# Designing an antibody Fv against a plant 6-phosphogluconate dehydrogenase domain

Our target is a 6-phosphogluconate dehydrogenase NADP-binding domain-containing protein from Mesangiospermae: MAVTRIGLAGLAVMGQNLALNIAEKGFPISVYNRTTSKVDETVQRAKVEGNLPVYGFHDPASFVNSIQKPRVVIMLVKAGAPVDQTIGNSCSTLGAG

Here is the starting Fv, its heavy chain (HC) and light chain (LC) each numbered sequentially: VH: EVQLVESGGGLVQPGGSLRLSCAASGYTYKIPNINWVRQAPGKGLEWVGRINMFNGDTQYSGKFKGRFTISADTSKNTAYLQMNSLRAEDTAVYYCARIIISEDEAEGVWGQGTLVTVSS VL: DIQMTQSPSSLSASVGDRVTITCRSSQSILTSYGTNYLEWYQQKPGKAPKLLIYKASNLQSGVPSRFSGSGSGTDFTLTISSLQPEDFATYYCFQRSVDSYTFGQGTKVEIK

This is the structural model for those sequences.
């Protein structure tokens, strides 16, 4: 079910902080990371900080499907990875690399 | 800048009800959370609860769950504290606050407080 | 709810003294990712509280460097390295967790 307009993939320190900053400004955001413990950590940060609208996903398909079309995803991962291809096929992407 | 203004305080008899309002202004985007904090005369700060302004999710101190209800009108950027079955012990200044601020922002934002007096 | 107990409840000190206030939680507030959501607030009579320290040890912008915070898990400390006349106030610790937020009962700091 699509619950957000924006996604973010790549939840190293910068990615987590950016996702929380976006949510803090009132924009619900879907988040994904290959290492799923980083997704859980990000969601827990959001919960402690007042249940900010951060929605975590453990696989690329559910992540993409959570984002309303036309989908926009911020990518903080290396381009061309298999996760990127799933996301790239279904989303417009923005990223640092 | 974000400003928070409480209103609705006043004198009420024991057993009565009162609804407080917390209006937020100063930004073009919505504030994610509003907290209610109270302080009885001469006493310490006491967290009452919070509301997530996006989805209406609430969290309460166990002390107040059941008698106090927090709600919001997100179109007006306003939170409410509905207080029922009031007791003399509920006499306090009630603050609303945006408690958490990211490292990049100024200190948290607190309203001026509104006094609720519960007395026969 | 997690209880937060401050010690002492009040203290008297002279300008220039080093002041230490402790806060103890009824259970660990250290998250699995290594963060303690523990704040210190200063409140003067008739005023709303002012944030001094967040995440146990980070100094809020605009707060003098004589204030510092330390601790992890269950035991936390606010230190004022050289007390100034404007530091007369009541100080509160405040924890945030998934289930609830809690203030300590407060510590009143007075000049001798």
């Amino acid at each position: 079910m699509a619950v957000t307009r924006i996604g973010l993939a790549g939840l190293a320190v910068m990615g987590q902080n950016l996702a929380l900053n976006i949510a803090e400004k009132g924009f619900p955001i879907s988040v994904y990371n290959r290492t799923t413990s980083k997704v859980d950590e990000t969601v827990q940060r959001a919960k402690v900080e007042g249940n900010l609208p951060v929605y975590g996903f453990h696989d690329p398909a559910s992540f993409v499907n959570s984002i309303q079309k036309p989908r926009v995803v911020i990518m903080l991962v290396k381009a061309g990875a298999p996760v990127d291809q799933t996301i790239g096929n279904s989303c417009s992407t923005l990223g640092a690399g | 800048e974000v400003q928070l203004v409480e209103s609705g305080g006043g004198l009420v008899q024991p057993g009565g009800s009162l609804r407080l309002s917390c209006a937020a202004s100063g930004y073009t985007y919505k504030i994610p959370n509003i907290n209610w904090v109270r302080q009885a005369p001469g006493k310490g700060l006491e967290w009452v609860g919070r509301i997530n302004m996006f989805n209406g999710d609430t969290q309460y101190s166990g002390k107040f769950k059941g008698r106090f209800t927090i709600s919001a009108d997100t179109s007006k950027n306003t939170a409410y504290l509905q207080m029922n079955s009031l007791r003399a012990e509920d006499t306090a200044v009630y603050y609303c606050a945006r408690i958490i601020i990211s490292e990049d922002e100024a200190e948290g934002v607190w309203g001026q407080g509104t006094l609720v007096t519960v007395s026969s | 709810d997690i209880q937060m107990t401050q010690s002492p409840s009040s203290l008297s000190a002279s300008v220039g003294d080093r002041v230490t206030i402790t806060c103890r939680s009824s259970q660990s507030i250290l998250t699995s990712y290594g963060t303690n959501y523990l704040e210190w607030y200063q409140q003067k009579p008739g005023k709303a509280p002012k944030l001094l320290i967040y995440k146990a040890s980070n100094l809020q912008s605009g707060v003098p460097s004589r204030f510092s915070g330390s601790g992890s898990g269950t035991d936390f400390t606010l230190t004022i390295s050289s007390l100034q006349p404007e530091d007369f106030a009541t100080y509160y610790c405040f924890q945030r967790s998934v289930d609830s937020y809690t203030f300590g009962q407060g510590t009143k700091v007075e000049i001798k």

Every binding verdict here comes from scoring the interface of a predicted structure, so nothing is measured.

## LC R96G

We begin with LC R96G, removing a CDR-L3 arginine that grazes target V48 and E49. The variant is predicted to bind far more weakly than the starting design, our baseline, and has no reliable pose. Glycine may loosen the loop or deprive its neighbors of support.

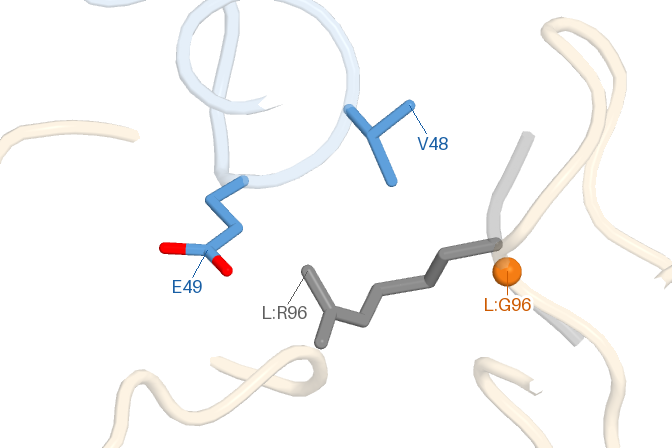
LC R96G, with the old side chain gray, the new residue orange, and target V48 and E49 blue. Throughout, dashed lines are the polar contacts of just the one model drawn; the text follows the consensus of the predictions, so the two can differ.

## HC Y29R and LC Y33K

Now two tyrosines become positively charged. HC Y29, in CDR-H1, rests against target K25, and LC Y33, in CDR-L1, lies on the target helix bearing E41, Q44 and R45. This is a much poorer predicted binder, and its placement is uncertain. Lost ring packing and repulsion from target K25 and R45 could both contribute.

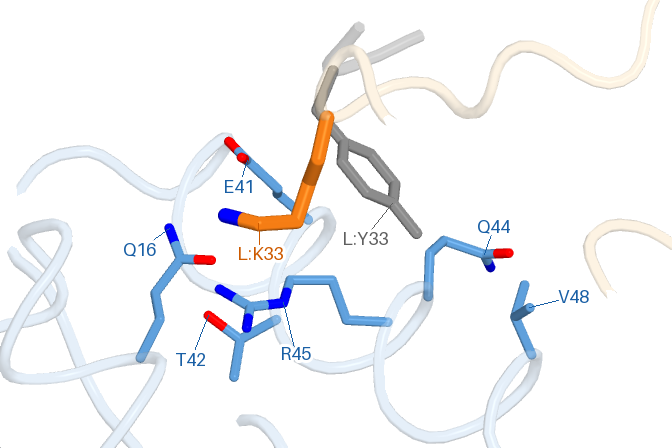
LC Y33K beside target E41, Q44 and R45.

## HC R50L and LC Y37I

In CDR-H2, HC R50 hydrogen bonds to the backbone of target G50, while LC Y37 in CDR-L1 leans on target V48. With both made aliphatic, the modelled interface deteriorates sharply. No dependable pose emerges, perhaps because these shorter side chains lack both reach and hydrogen bonding groups.

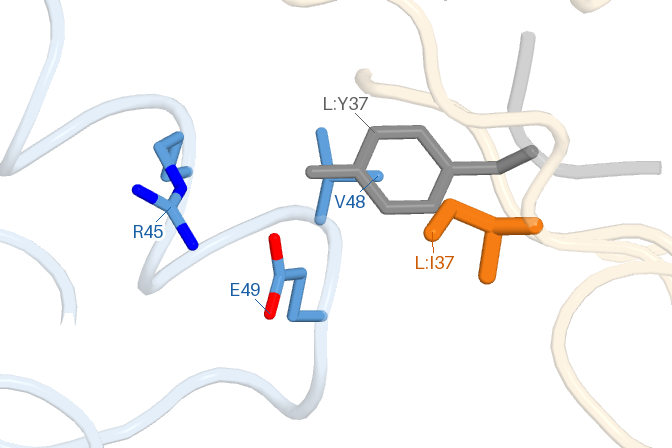
LC Y37I with target R45, V48 and E49.

## HC N33D and HC F54L

These substitutions alter HC N33 in CDR-H1, which hydrogen bonds to the target G50 backbone, and HC F54 in CDR-H2, which covers target G26. The pair is computed to be strongly unfavorable, leaving the binding geometry unresolved. Aspartate cannot donate a hydrogen bond as asparagine does, and leucine lacks a flat face to lay over glycine. Either loss might matter.

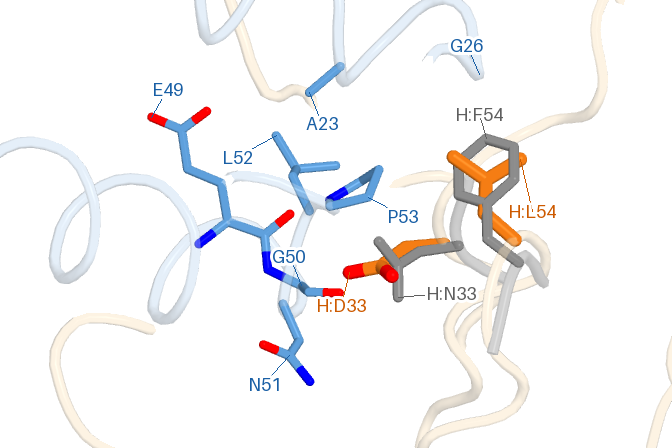
HC N33D and F54L near target G26, G50 and N51.

## HC S102P and LC S97Y

Next we replace two serines. HC S102 in CDR-H3 brushes target N21 and E24, and LC S97 in CDR-L3 just reaches target V48. By the score, the variant is far inferior. Without a trustworthy pose, we can only suspect that proline distorts its loop or tyrosine crowds the interface.

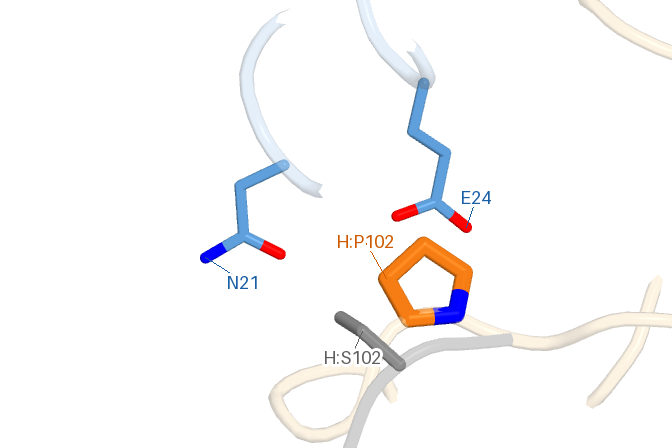
HC S102P with target N21 and E24.

## HC N33R

Here arginine replaces the small amide that sits against target G50 and bonds to its backbone. The Fv is predicted to bind much more weakly and cannot be placed with confidence. This lone substitution suggests that there is little room for a long, charged side chain against this target loop.

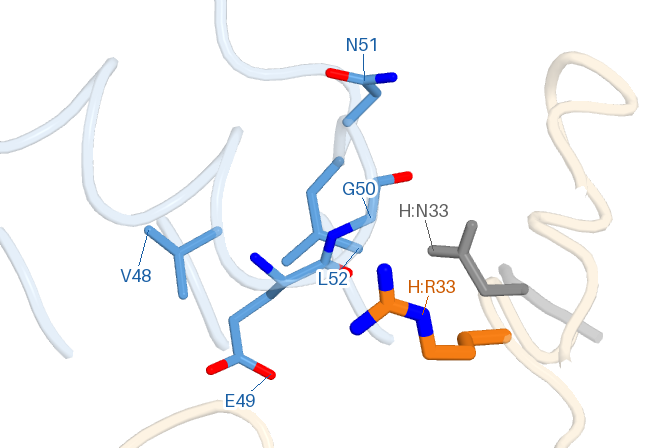
HC N33R alongside target V48 through L52.

## LC Y33D and LC Y101R

We put charges in place of LC Y33, on target E41, Q44 and R45, and LC Y101, which bonds from CDR-L3 to the backbone of target V48 and G50. The result is a far poorer predicted binder with no convincing pose. Losing either ring plausibly loosens the hold on this helix.

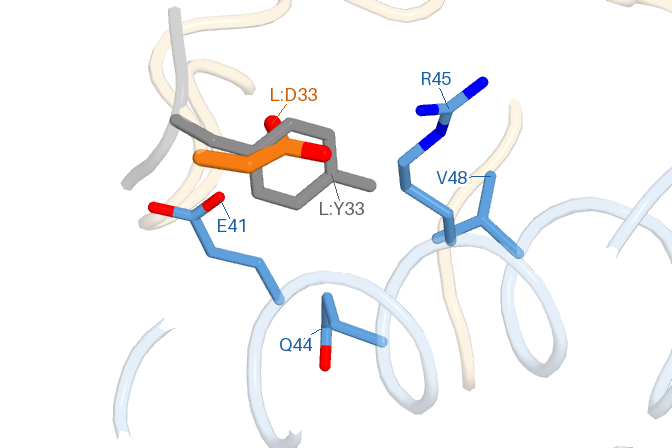
LC Y33D facing target E41, Q44, R45 and V48.

## HC I99L and HC S102T

Both substitutions fall in CDR-H3, where HC I99 has no consistent target contact and HC S102 skims target N21 and E24. The variant is predicted to bind more tightly and becomes the baseline. Each new residue only brushes target E49, so direct contacts explain little. A subtle reshaping of the loop is possible.

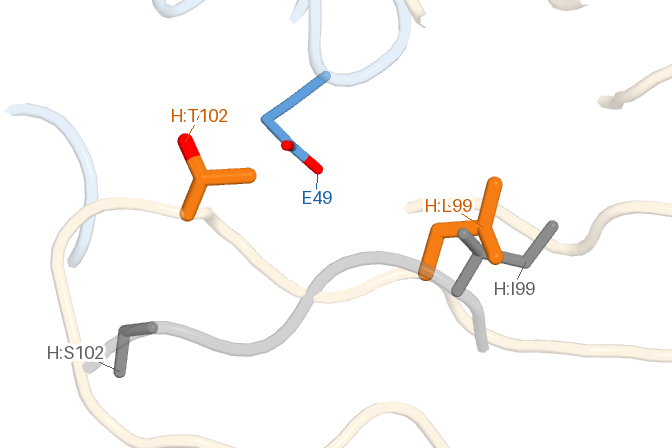
HC I99L and S102T with target E49.

## HC D57E and LC Y101L

We lengthen HC D57, a CDR-H2 residue grazing target N51, and shorten LC Y101, which bonds to the target V48 backbone. The modelled interface deteriorates. Glutamate gains a hydrogen bond to target N51, but leucine makes no lasting contact, and HC F54 leaves target E24 and K25. Those losses apparently outweigh that bond and added packing around target N51 and L52.

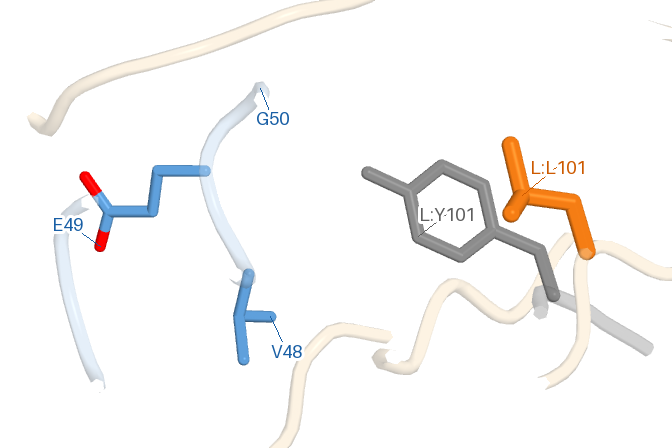
LC Y101L near target V48, E49 and G50.

## HC I101R

This substitution puts a positive charge in CDR-H3, where isoleucine nestles against target E24 and E49. Predicted binding is essentially unchanged, so we keep the baseline. Arginine merely grazes target E24, forming no salt bridge. New contacts between LC Y37 and target E49 may offset those lost by HC N52 and F54.

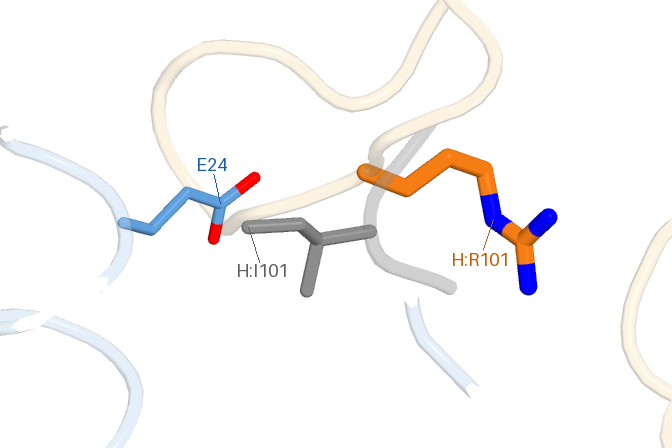
HC I101R with target E24.

## HC N52W and LC V98Q

Both side chains grow here. HC N52 in CDR-H2 hydrogen bonds to the backbone of target G50 and N51, and LC V98 in CDR-L3 touches target K47. The combination is computed to be highly unfavorable, with no credible pose. Tryptophan may be too bulky for that loop, though glutamine could share the blame.

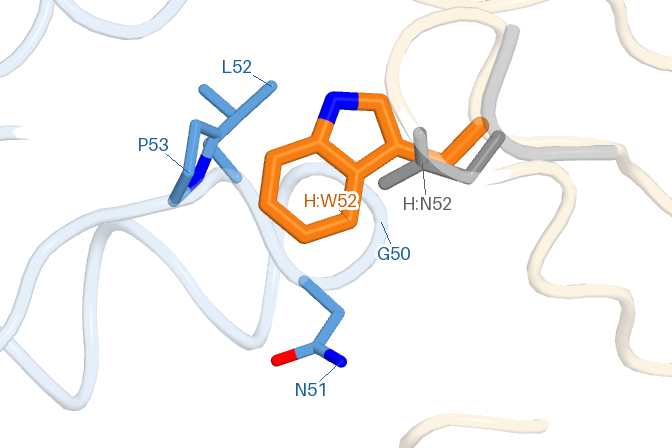
HC N52W beside target G50 through P53.

## HC F54L and LC Y33N

This variant removes two rings: HC F54, now spanning target E24, K25, G26 and P53, and LC Y33, on target E41, Q44 and R45. It is greatly inferior by the score, and its orientation is uncertain. Smaller side chains probably cannot cover these broad patches.

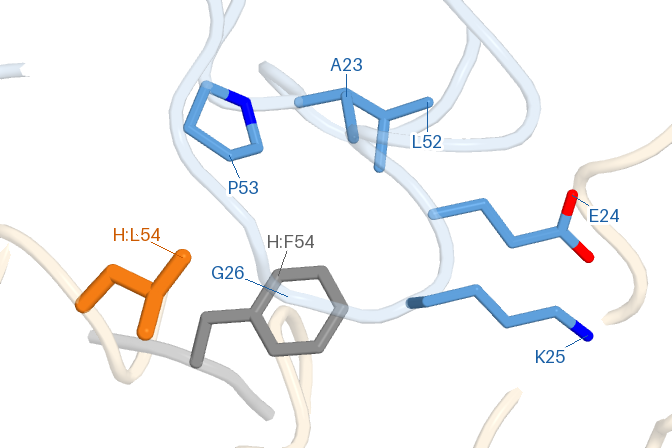
HC F54L with target E24, K25, G26 and P53.

## HC N52Q and HC L99E

We extend the HC N52 amide, bonded to the backbone of target G50 and N51, and put an acid at HC L99, lightly touching target E49. We get a much poorer predicted binder, without a reliable structure. The longer amide may overshoot its partners, and glutamate may repel target E49.

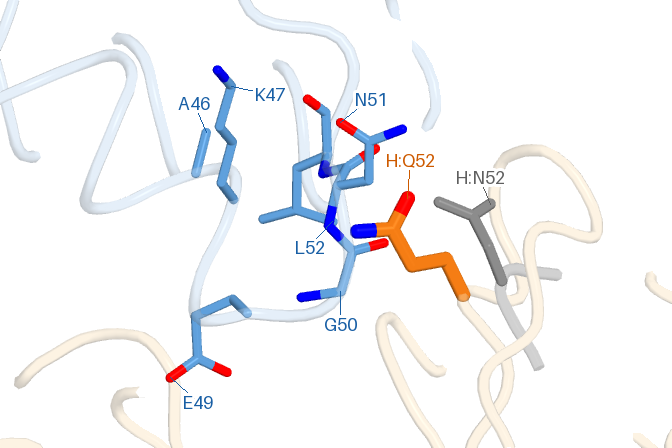
HC N52Q near target G50, N51 and L52.

## HC N55D

Here an acid replaces a CDR-H2 amide that has no persistent contact with the target. The variant is predicted to bind far more tightly, and we adopt it as the baseline.

Aspartate now rests on target M1 and hydrogen bonds to target Y55, on a strand. Its neighbors adjust: HC F54 trades target E24 for P28, HC R50 shifts its packing from target G50 to N51, and HC N52 loses its bond to target G50. A carboxylate is a good acceptor for a tyrosine hydroxyl, so it probably supplies a new anchor.

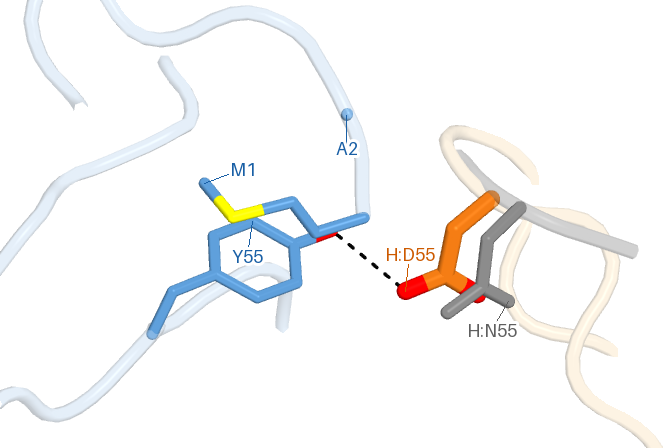
HC N55D with target M1, A2 and Y55.

## HC T102L and LC S97A

Now we remove two hydroxyls. In this baseline, HC T102 touches target L20 and hydrogen bonds to target E24, while LC S97 skims target V48. The change is computed to be unfavorable. Leucine spreads across target L20, N21, E24 and E49 but lacks the hydrogen bond, and alanine has no consistent contact. HC D57 also loses a salt bridge to target K47. Extra packing seems not to repay these losses.

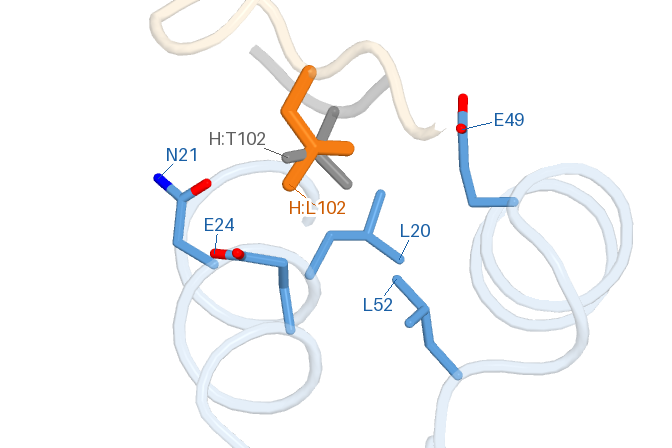
HC T102L among target L20, N21, E24, E49 and L52.

## HC I34M and HC E105K

Methionine replaces HC I34 in CDR-H1, which has no regular target contact. Lysine replaces HC E105 in CDR-H3, which forms a salt bridge with target K25 but also lies near target E24. The modelled interface improves, and both substitutions join the baseline.

Neither new residue steadily touches the target. Elsewhere, HC Y29 gains a hydrogen bond to target E24, the HC D57 backbone replaces HC N52 in bonding to target N51, and LC K55 loses a salt bridge to target E49. Relief of repulsion from target E24 is plausible, but we cannot separate the two substitutions.

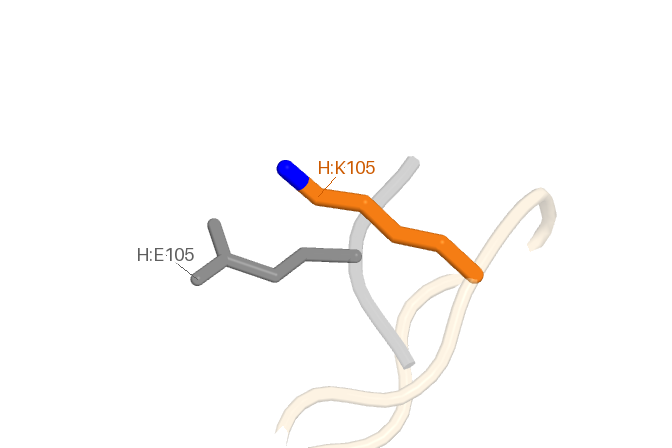
HC E105K, with no target residue near enough to draw.

## HC I51T

In CDR-H2, threonine replaces an isoleucine that only just meets target N51. The variant is about level by the score, and the baseline stands. Threonine keeps the same glancing contact, suggesting that this side chain contributes little directly.

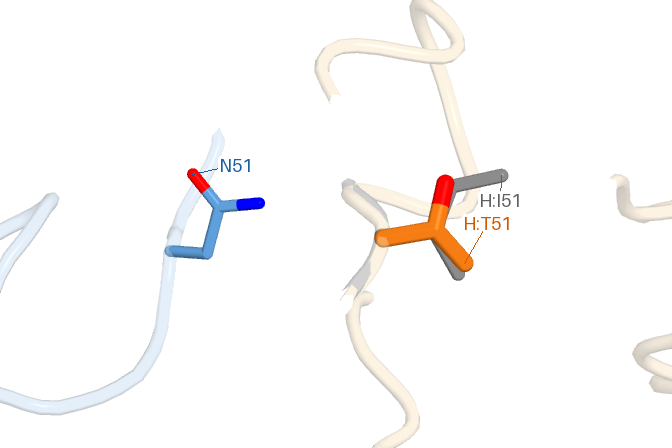
HC I51T with target N51.

## HC N52S and LC V98T

We shorten HC N52, now nestled against target N51 and P53, and make LC V98, on target Q44 and V48, more polar. This Fv is predicted to bind far more weakly. Serine retains only target N51, threonine makes no stable contact, and HC P32 and D55 lose some packing. A looser fit probably outweighs new LC salt bridges to target K47 and E49.

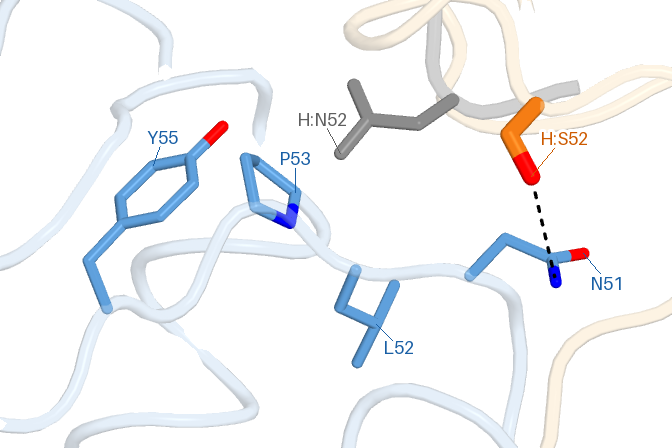
HC N52S near target N51, L52, P53 and Y55.

## What this target wants from a binder

Our best design carries HC I34M, N55D, I99L, S102T and E105K. It is a far better predicted binder than the start, with a confidently modelled interface: VH: EVQLVESGGGLVQPGGSLRLSCAASGYTYKIPNMNWVRQAPGKGLEWVGRINMFDGDTQYSGKFKGRFTISADTSKNTAYLQMNSLRAEDTAVYYCARLIITEDKAEGVWGQGTLVTVSS VL: DIQMTQSPSSLSASVGDRVTITCRSSQSILTSYGTNYLEWYQQKPGKAPKLLIYKASNLQSGVPSRFSGSGSGTDFTLTISSLQPEDFATYYCFQRSVDSYTFGQGTKVEIK

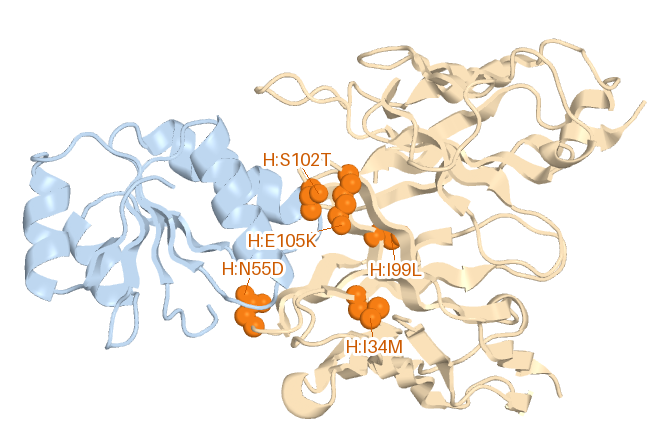
The final complex, with the target pale blue, the binder pale orange and substituted side chains as orange spheres.

The predictions favor compact polar side chains around the target's G50 to P53 loop, especially asparagines at HC 33 and 52. They also favor aspartate at HC 55, reaching target M1, A2 and Y55, the only gain we can assign to a single substitution.

Aromatic rings flank that loop: HC Y29 and F54 cover the target's E24 to P28 stretch, while LC Y33, Y37 and Y101 line its E41 to E49 helix, joined by LC R96 and V98. Every variant removing one of these rings scores lower, although each carries a second substitution.

Near target E24, the favored design keeps the HC R98 salt bridge, a small polar threonine at HC 102, and no acid at HC 105. The predictions argue against glycine at LC 96, arginine at HC 33 and, less directly, resizing HC 52. Overall, they favor preserving the close fit to the target backbone while making modest changes around it.